# Substitutions in a minibinder against a DUF3576 protein

The target is a DUF3576 domain-containing protein from Sphingomonadaceae.

Target sequence: MRPTLARTALLIASTGLSLGACQSNNVAPVGMAPAVTNQIGVNTYLWRAAIDTVSFAPLLTADSAGGVIVTDWYSSPNAPGERVKLTVSILDAQLRADAVRVNAVREVNQAGSWVSAPVSAATVQKLEDIILVRARDIRRATVAPS

Starting binder: QSEEEKDKKSREAAKFFTLLLNFAGLDDEMDDAAFKFFLASKEGSSKKTEKKFKKLIKKAPKKNQKDLKKFLKLVRKIR

Backbone model:
Amino acid sequence: MRPTLARTALLIASTGLSLGACQSNNVAPVGMAPAVTNQIGVNTYLWRAAIDTVSFAPLLTADSAGGVIVTDWYSSPNAPGERVKLTVSILDAQLRADAVRVNAVREVNQAGSWVSAPVSAATVQKLEDIILVRARDIRRATVAPS
Amino acid sequence: QSEEEKDKKSREAAKFFTLLLNFAGLDDEMDDAAFKFFLASKEGSSKKTEKKFKKLIKKAPKKNQKDLKKFLKLVRKIR
């Protein structure tokens, strides 16, 4: 008979280290081979925000893998002699102010011809800021309820 | 009002503001006031920014005033 059964209660520790938090630890800058991780270069919250923000216009291209959205021409019913076309590019996997870029082309109809009209840099910046604000709202709504 | 309904109203206002900036070609003061009013309304307190924006609507070209007033109504619904 062996009376060695008395010590069996201490197992708490150990923990998740082995999760391999360390394993894959690195692929970090996947090198420059973008073929595998195009999605790493596109922040999901920025993508969803950009779609939401520009969906008032018909979309010509919505390439989520490349992070590019291009609208068709859109004219407001209140201003049919003007039209705008937007391109939104998501440039980074992280939600940062410089990860979204908007280009806008504006035209006005003069005597039956569409001619280029200016768009100020401040206006473009405000469009980028709207997308950023929306992206942060989406992230907050997605992460908080956990 | 539910949080989802407030979020929907905020999205509608943001879409309309995006359109307004592209079409109006307005000066930076109007664009800044409209954006500040939008942000303040999402934070739940917008009285000062609303007053400034409404004052600027009166100075805007008449062709733009209809859309600017529509934006005002949309943003008020966010609160």

All structures and binding outcomes here are computed rather than measured.

## The faces of helices 1 and 2

Q: Is predicted binding gained or reduced with T18->L and F35->Y in the starting binder?

A: Reduced. In helix 1, T18 rests against target T53, F56 and L127, whereas leucine gives these up for I130. In helix 2, Y35 keeps the phenylalanine's contacts with target K126, D129 and I130. Binder L21 also loses target K126. Leucine may fit poorly, but the substitutions are not tested separately. The starting design remains the current lead.

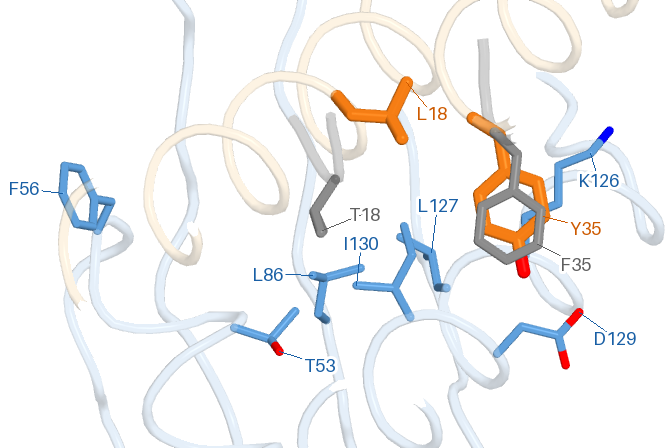
T18->L and F35->Y near target T53, F56, L127 and I130, with old side chains gray, new ones orange and target residues blue. Throughout, dashed lines are the polar contacts of just the one model drawn; only those that persist from model to model count as bonds in the text.

Q: Predict the direction in which F23->Y and D67->T shift affinity for the target.

A: Downward; affinity likely drops sharply, and the variant cannot be placed reliably on the target. F23, in helix 1, nestles among target Y74, S75, S76, E82 and V84, while D67, in helix 4, hydrogen-bonds to target N78. An added hydroxyl could crowd the first site, or threonine could miss the bond at the second.

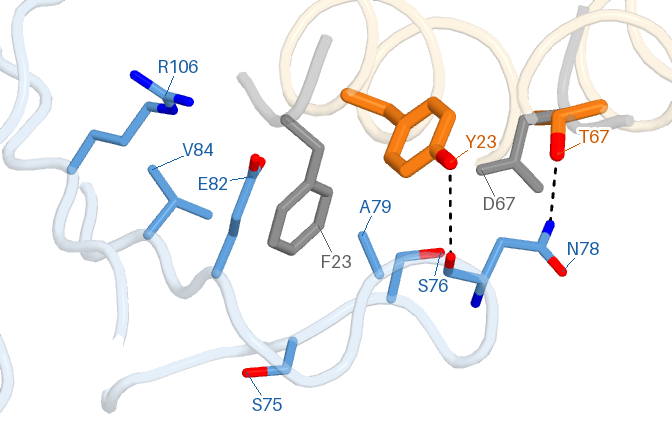
F23->Y and D67->T near target S76, N78, E82 and V84.

Q: Do F17->R and F35->E weaken the modelled interaction?

A: Yes, greatly, leaving the binding mode uncertain. Binder F17, in helix 1, and F35 both lie against target I130. Charged replacements probably suit that nonpolar side chain poorly, and E35 could also be repelled by target D129.

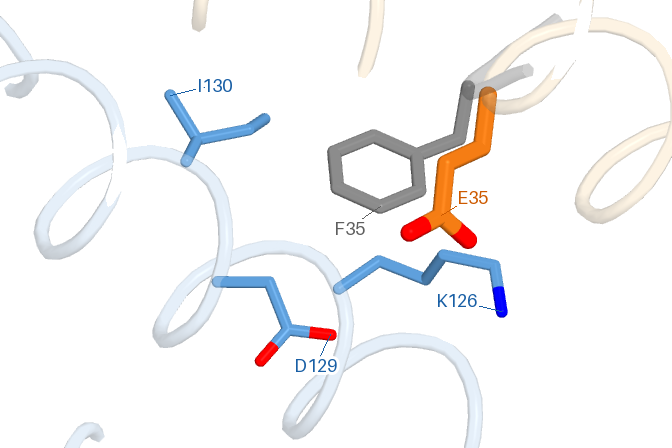
F35->E beside target K126, D129 and I130, with the variant overlaid on the current lead's pose.

## Helix 2 and its surroundings

Q: Would you expect K42->Q and K66->M to push affinity up or down?

A: Down, a long way, with no dependable model of the complex. K42, in helix 2, lies against target V133 and forms a salt bridge with D137, which neutral glutamine cannot reproduce. K66, in helix 4, only grazes target N78. The salt bridge is the likelier loss, though this pair cannot establish that.

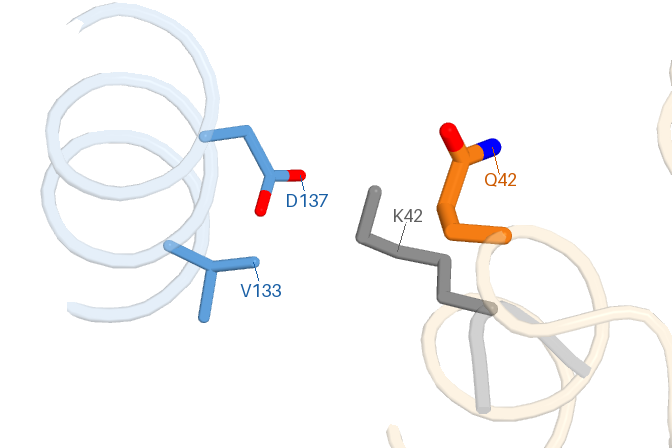
K42->Q beside target V133 and D137.

Q: Is computed binding gained or reduced with K42->Y alone?

A: Greatly reduced, and the binder's position becomes uncertain. Tyrosine offers a ring that might cover target V133, but no positive charge for D137. Lysine seems useful because it supplies both a hydrocarbon stem and a charged tip.

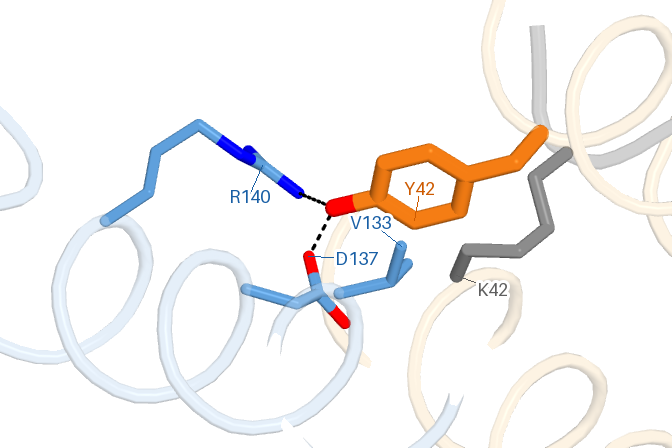
K42->Y near target V133, D137 and R140.

Q: Predict the direction in which L39->N shifts affinity.

A: Downward; a steep drop is likely, and no convincing complex emerges. L39, in helix 2, only brushes target V133, so its direct contact hardly explains the result. Leucine may also support the helix, a job that polar asparagine does poorly.

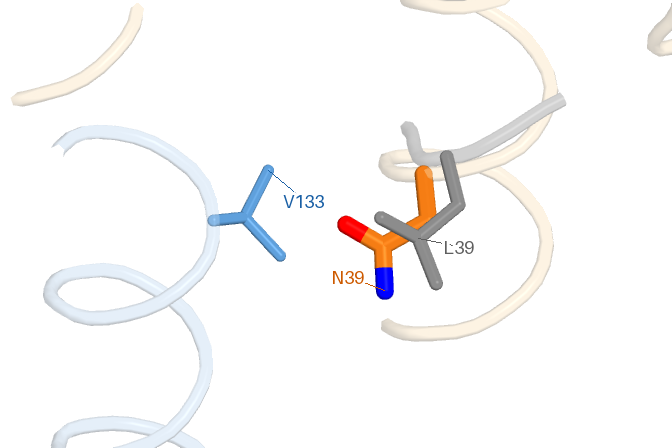
L39->N beside target V133.

Q: Does F35->G weaken the predicted interaction?

A: Yes, severely, and the docking is unreliable. Glycine removes the entire ring that spans target K126, D129 and I130. That probably leaves a gap at the interface, and glycine's flexibility may loosen helix 2 as well.

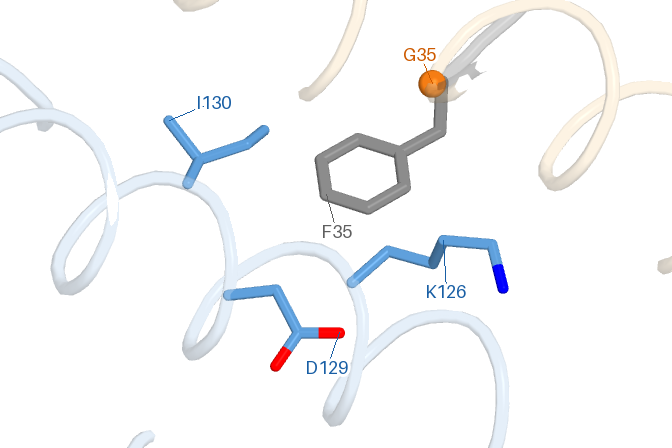
F35->G beside target K126, D129 and I130, with the variant overlaid on the current lead's pose.

Q: In your opinion, does K42->W push the expected affinity up or down?

A: Far down, again without a trustworthy complex. Tryptophan has ample nonpolar surface for target V133, yet cannot form a salt bridge with D137. All the replacements tried here remove the positive charge, which suggests that bulk is no substitute for it.

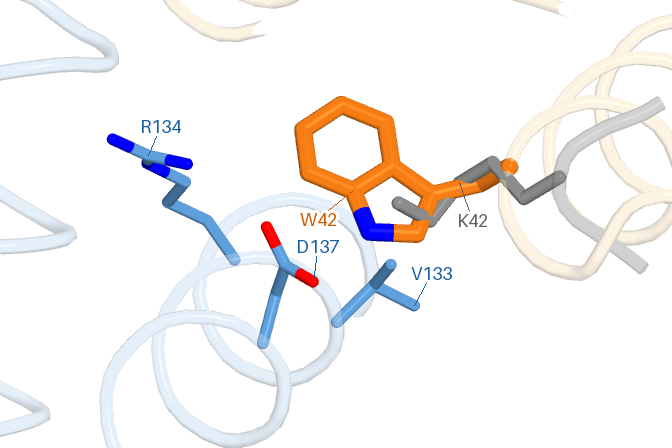
K42->W near target V133, R134 and D137.

## Helix 1 and the edges of the interface

Q: Is predicted binding gained or reduced with F17->N and N22->T?

A: Heavily reduced, with the binding mode unresolved. In helix 1, F17 covers target I130 and N22 touches target V84. Asparagine is probably a poor partner for isoleucine, and threonine, branched close to the backbone, may strain the helix. Either could account for the loss.

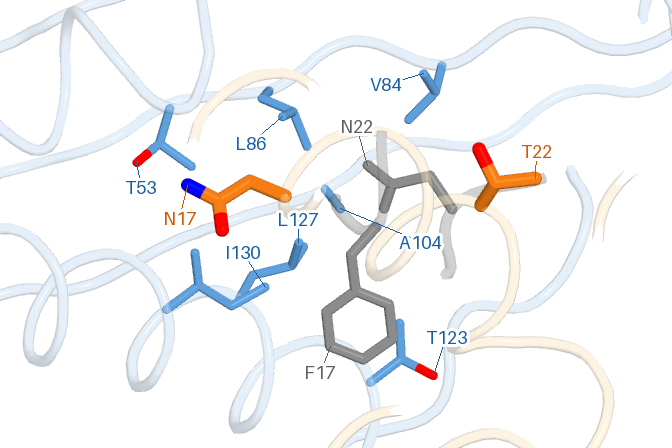
F17->N and N22->T near target V84, L86, L127 and I130, with the variant overlaid on the current lead's pose.

Q: Predict the direction in which D67->Y shifts affinity.

A: Downward; affinity likely falls a great deal, and the binder's placement is doubtful. D67 touches and hydrogen-bonds to N78 in a target loop. A large ring is unlikely to reproduce the geometry of that short polar contact, which the earlier threonine may also have disturbed.

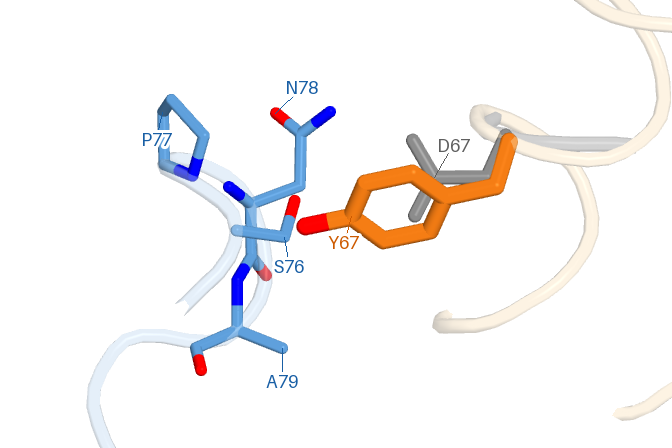
D67->Y near target S76, P77, N78 and A79, with the variant overlaid on the current lead's pose.

Q: Do K15->L and F17->I weaken the computed interaction?

A: Yes, drastically, and no reliable arrangement is found. K15, in helix 1, rests against target D52 and T53 and hydrogen-bonds to S55, a bond that leucine's side chain cannot make. Isoleucine keeps position 17 nonpolar but changes the shape offered to target I130. The pair does not reveal which matters more.

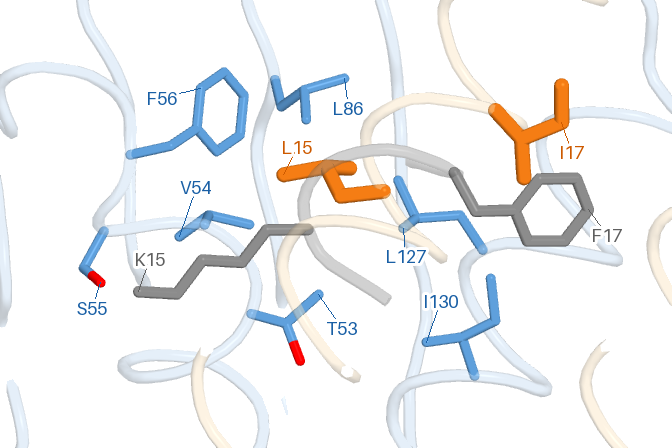
K15->L and F17->I near target T53, S55, F56 and I130.

Q: Would you expect L19->N to push affinity up or down?

A: Steeply down, with little certainty about where the binder sits. L19, in helix 1, lies against the rings of target F56 and Y74. Asparagine is similar in size, but burying its amide there would probably cost hydrogen bonds to water without replacing them.

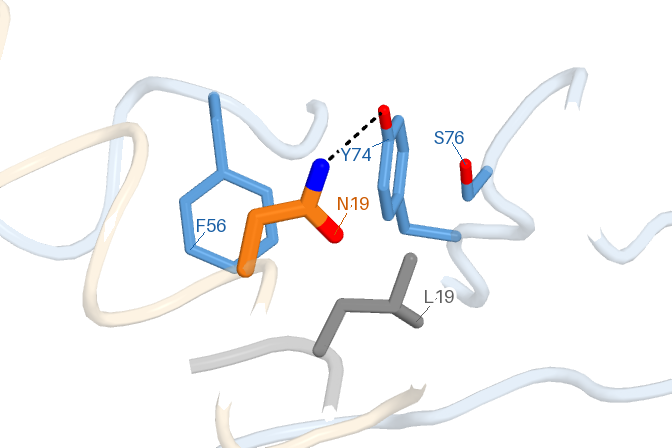
L19->N near target F56, Y74 and S76.

Q: Is modelled binding gained or reduced with F35->L?

A: Strongly reduced, and the complex is poorly defined. Leucine preserves nonpolar character, so that property alone seems insufficient. Together with the glycine result, this suggests that a broad, flat ring is needed to span target K126, D129 and I130.

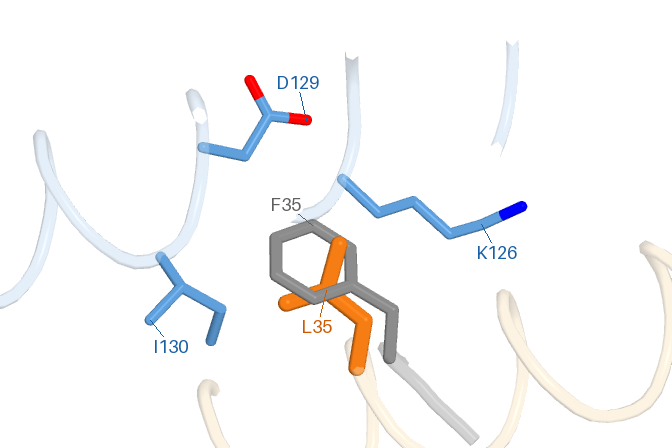
F35->L beside target K126, D129 and I130.

Q: Predict the direction in which the binder substitution K52->E shifts affinity.

A: Downward; affinity likely drops substantially. Neither lysine nor glutamate at this helix 3 position makes a lasting contact with the target, so the contacts offer no explanation. The charge reversal might act through the binder's own fold.

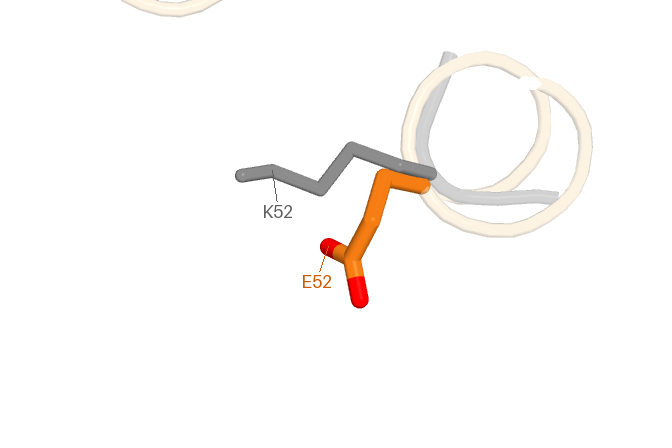
K52->E in the binder, with no target residue close enough to draw.

Q: Does L39->R weaken the predicted interaction?

A: Yes, by a wide margin, and the docking is again uncertain. Arginine suits helices better than asparagine does, yet both fare badly. Since leucine scarcely reaches target V133, the shared problem may be the loss of nonpolar packing that helps position helix 2.

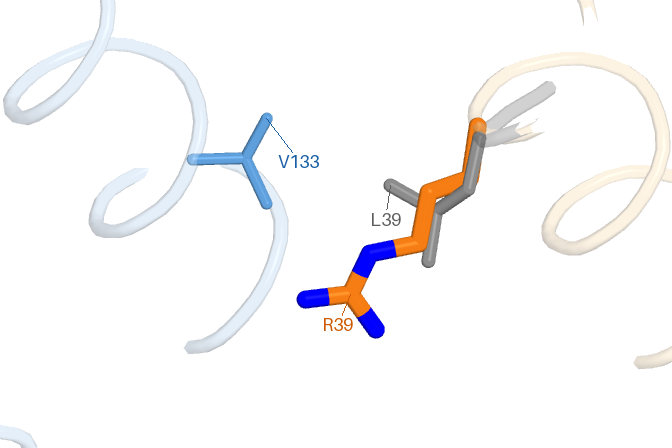
L39->R beside target V133.

## Helix 1 opposite target F56 and I130

Q: In your opinion, does F17->L push the expected affinity up or down?

A: Up. Leucine keeps the contact with target I130, and binder K15 gains one with target F56. A smaller nonpolar side chain may let helix 1 settle more comfortably. Isoleucine, tried only alongside K15->L, could differ through its branching or may have been masked by its partner. The F17->L variant becomes the current lead.

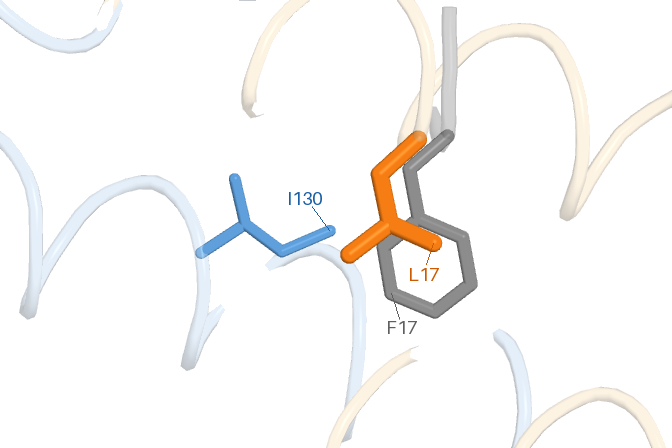
F17->L beside target I130.

Q: Is predicted binding gained or reduced when A14->L is added to the current lead?

A: Greatly reduced. A14, in helix 1, only skims target I130 and R134, while leucine presses against both and reaches T53. However, binder R11 loses target D52, and binder F35 loses target K126. Binder D7 also moves away from the like charge of target D137, evidently too little compensation. The extra bulk probably wedges the surfaces apart, so A14 stays.

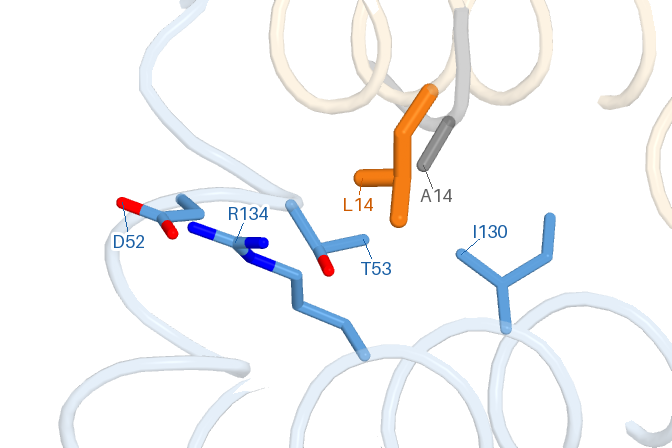
A14->L near target D52, T53, I130 and R134.

Q: Predict the direction in which N22->L shifts the current lead's affinity.

A: Upward; affinity likely rises sharply. Asparagine touches only target V84, whereas leucine reaches F56, V84, L86 and L127. Filling this hydrophobic pocket, with no amide to bury, plausibly explains the gain; the threonine tried earlier is shorter and still polar. Binder R11, T18 and L21 lose contact with target D52, T53 and L127 respectively, apparently an affordable trade. N22->L joins F17->L in the current lead.

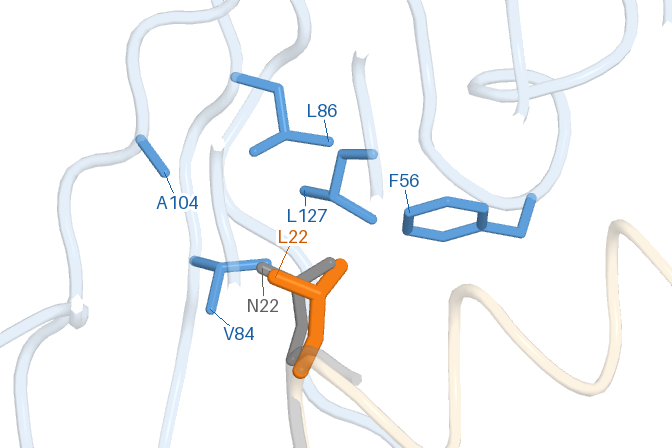
N22->L near target F56, V84, L86 and L127.

Q: Do T18->V and D31->I weaken the current lead's modelled interaction?

A: No, the interaction is predicted to tighten. Valine has threonine's shape with a methyl in place of the hydroxyl. It keeps target F56 and L127 and adds I130, whereas the larger leucine tried earlier reached only I130. In helix 2, D31 by now makes only glancing contact with target T123 and K126, while isoleucine settles against A122 and K126.

Elsewhere, binder L21 gains a backbone hydrogen bond to target T123, binder L39 closes on target V133, and binder F23 loses target S75. Better nonpolar packing is a plausible cause, though neither substitution can be credited alone. Both are kept.

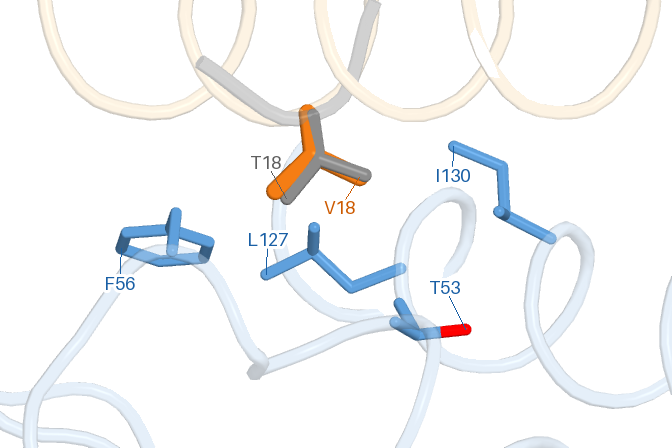
T18->V near target T53, F56, L127 and I130.

## The resulting complex

The best design carries F17->L, T18->V, N22->L and D31->I. It is predicted to bind far better than the starting design, with a confidently modelled interface.

Final binder: QSEEEKDKKSREAAKFLVLLLLFAGLDDEMIDAAFKFFLASKEGSSKKTEKKFKKLIKKAPKKNQKDLKKFLKLVRKIR

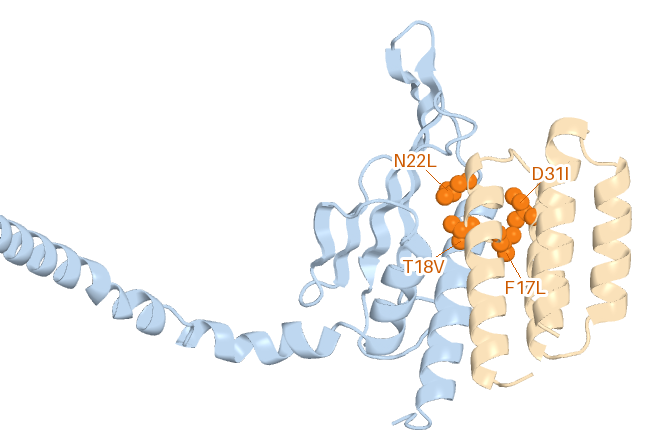
The final complex, with the target pale blue, the binder pale orange and side chains that differ from the start as orange spheres.

## What this target wants from a binder

The predictions favor a closely fitted nonpolar face on binder helix 1. Leucine at 22, the clearest single gain, fills the pocket at target F56, V84 and L86. Leucine at 17 meets target I130, and leucine at 19 covers target F56. Valine at 18 fits among target F56, L127 and I130, although its benefit is seen only together with isoleucine at 31. Binder L21 and F23 extend the face toward target K126 and Y74 respectively.

On helix 2, the predictions favor phenylalanine at 35 across target K126, D129, I130 and V133, leucine at 39 beside V133, and lysine at 42 paired with D137. Binder D7 supplies another salt bridge, to target R134.

They disfavor extra bulk at binder position 14, polar side chains at 19 and 39, smaller ones at 35 and aromatic ones at 42. They also caution against tyrosine at 67 and glutamate at 52, although neither position is a steady contact in the final complex. Added hydrophobicity appears to help where the side chain fits the available space and leaves the salt bridges intact.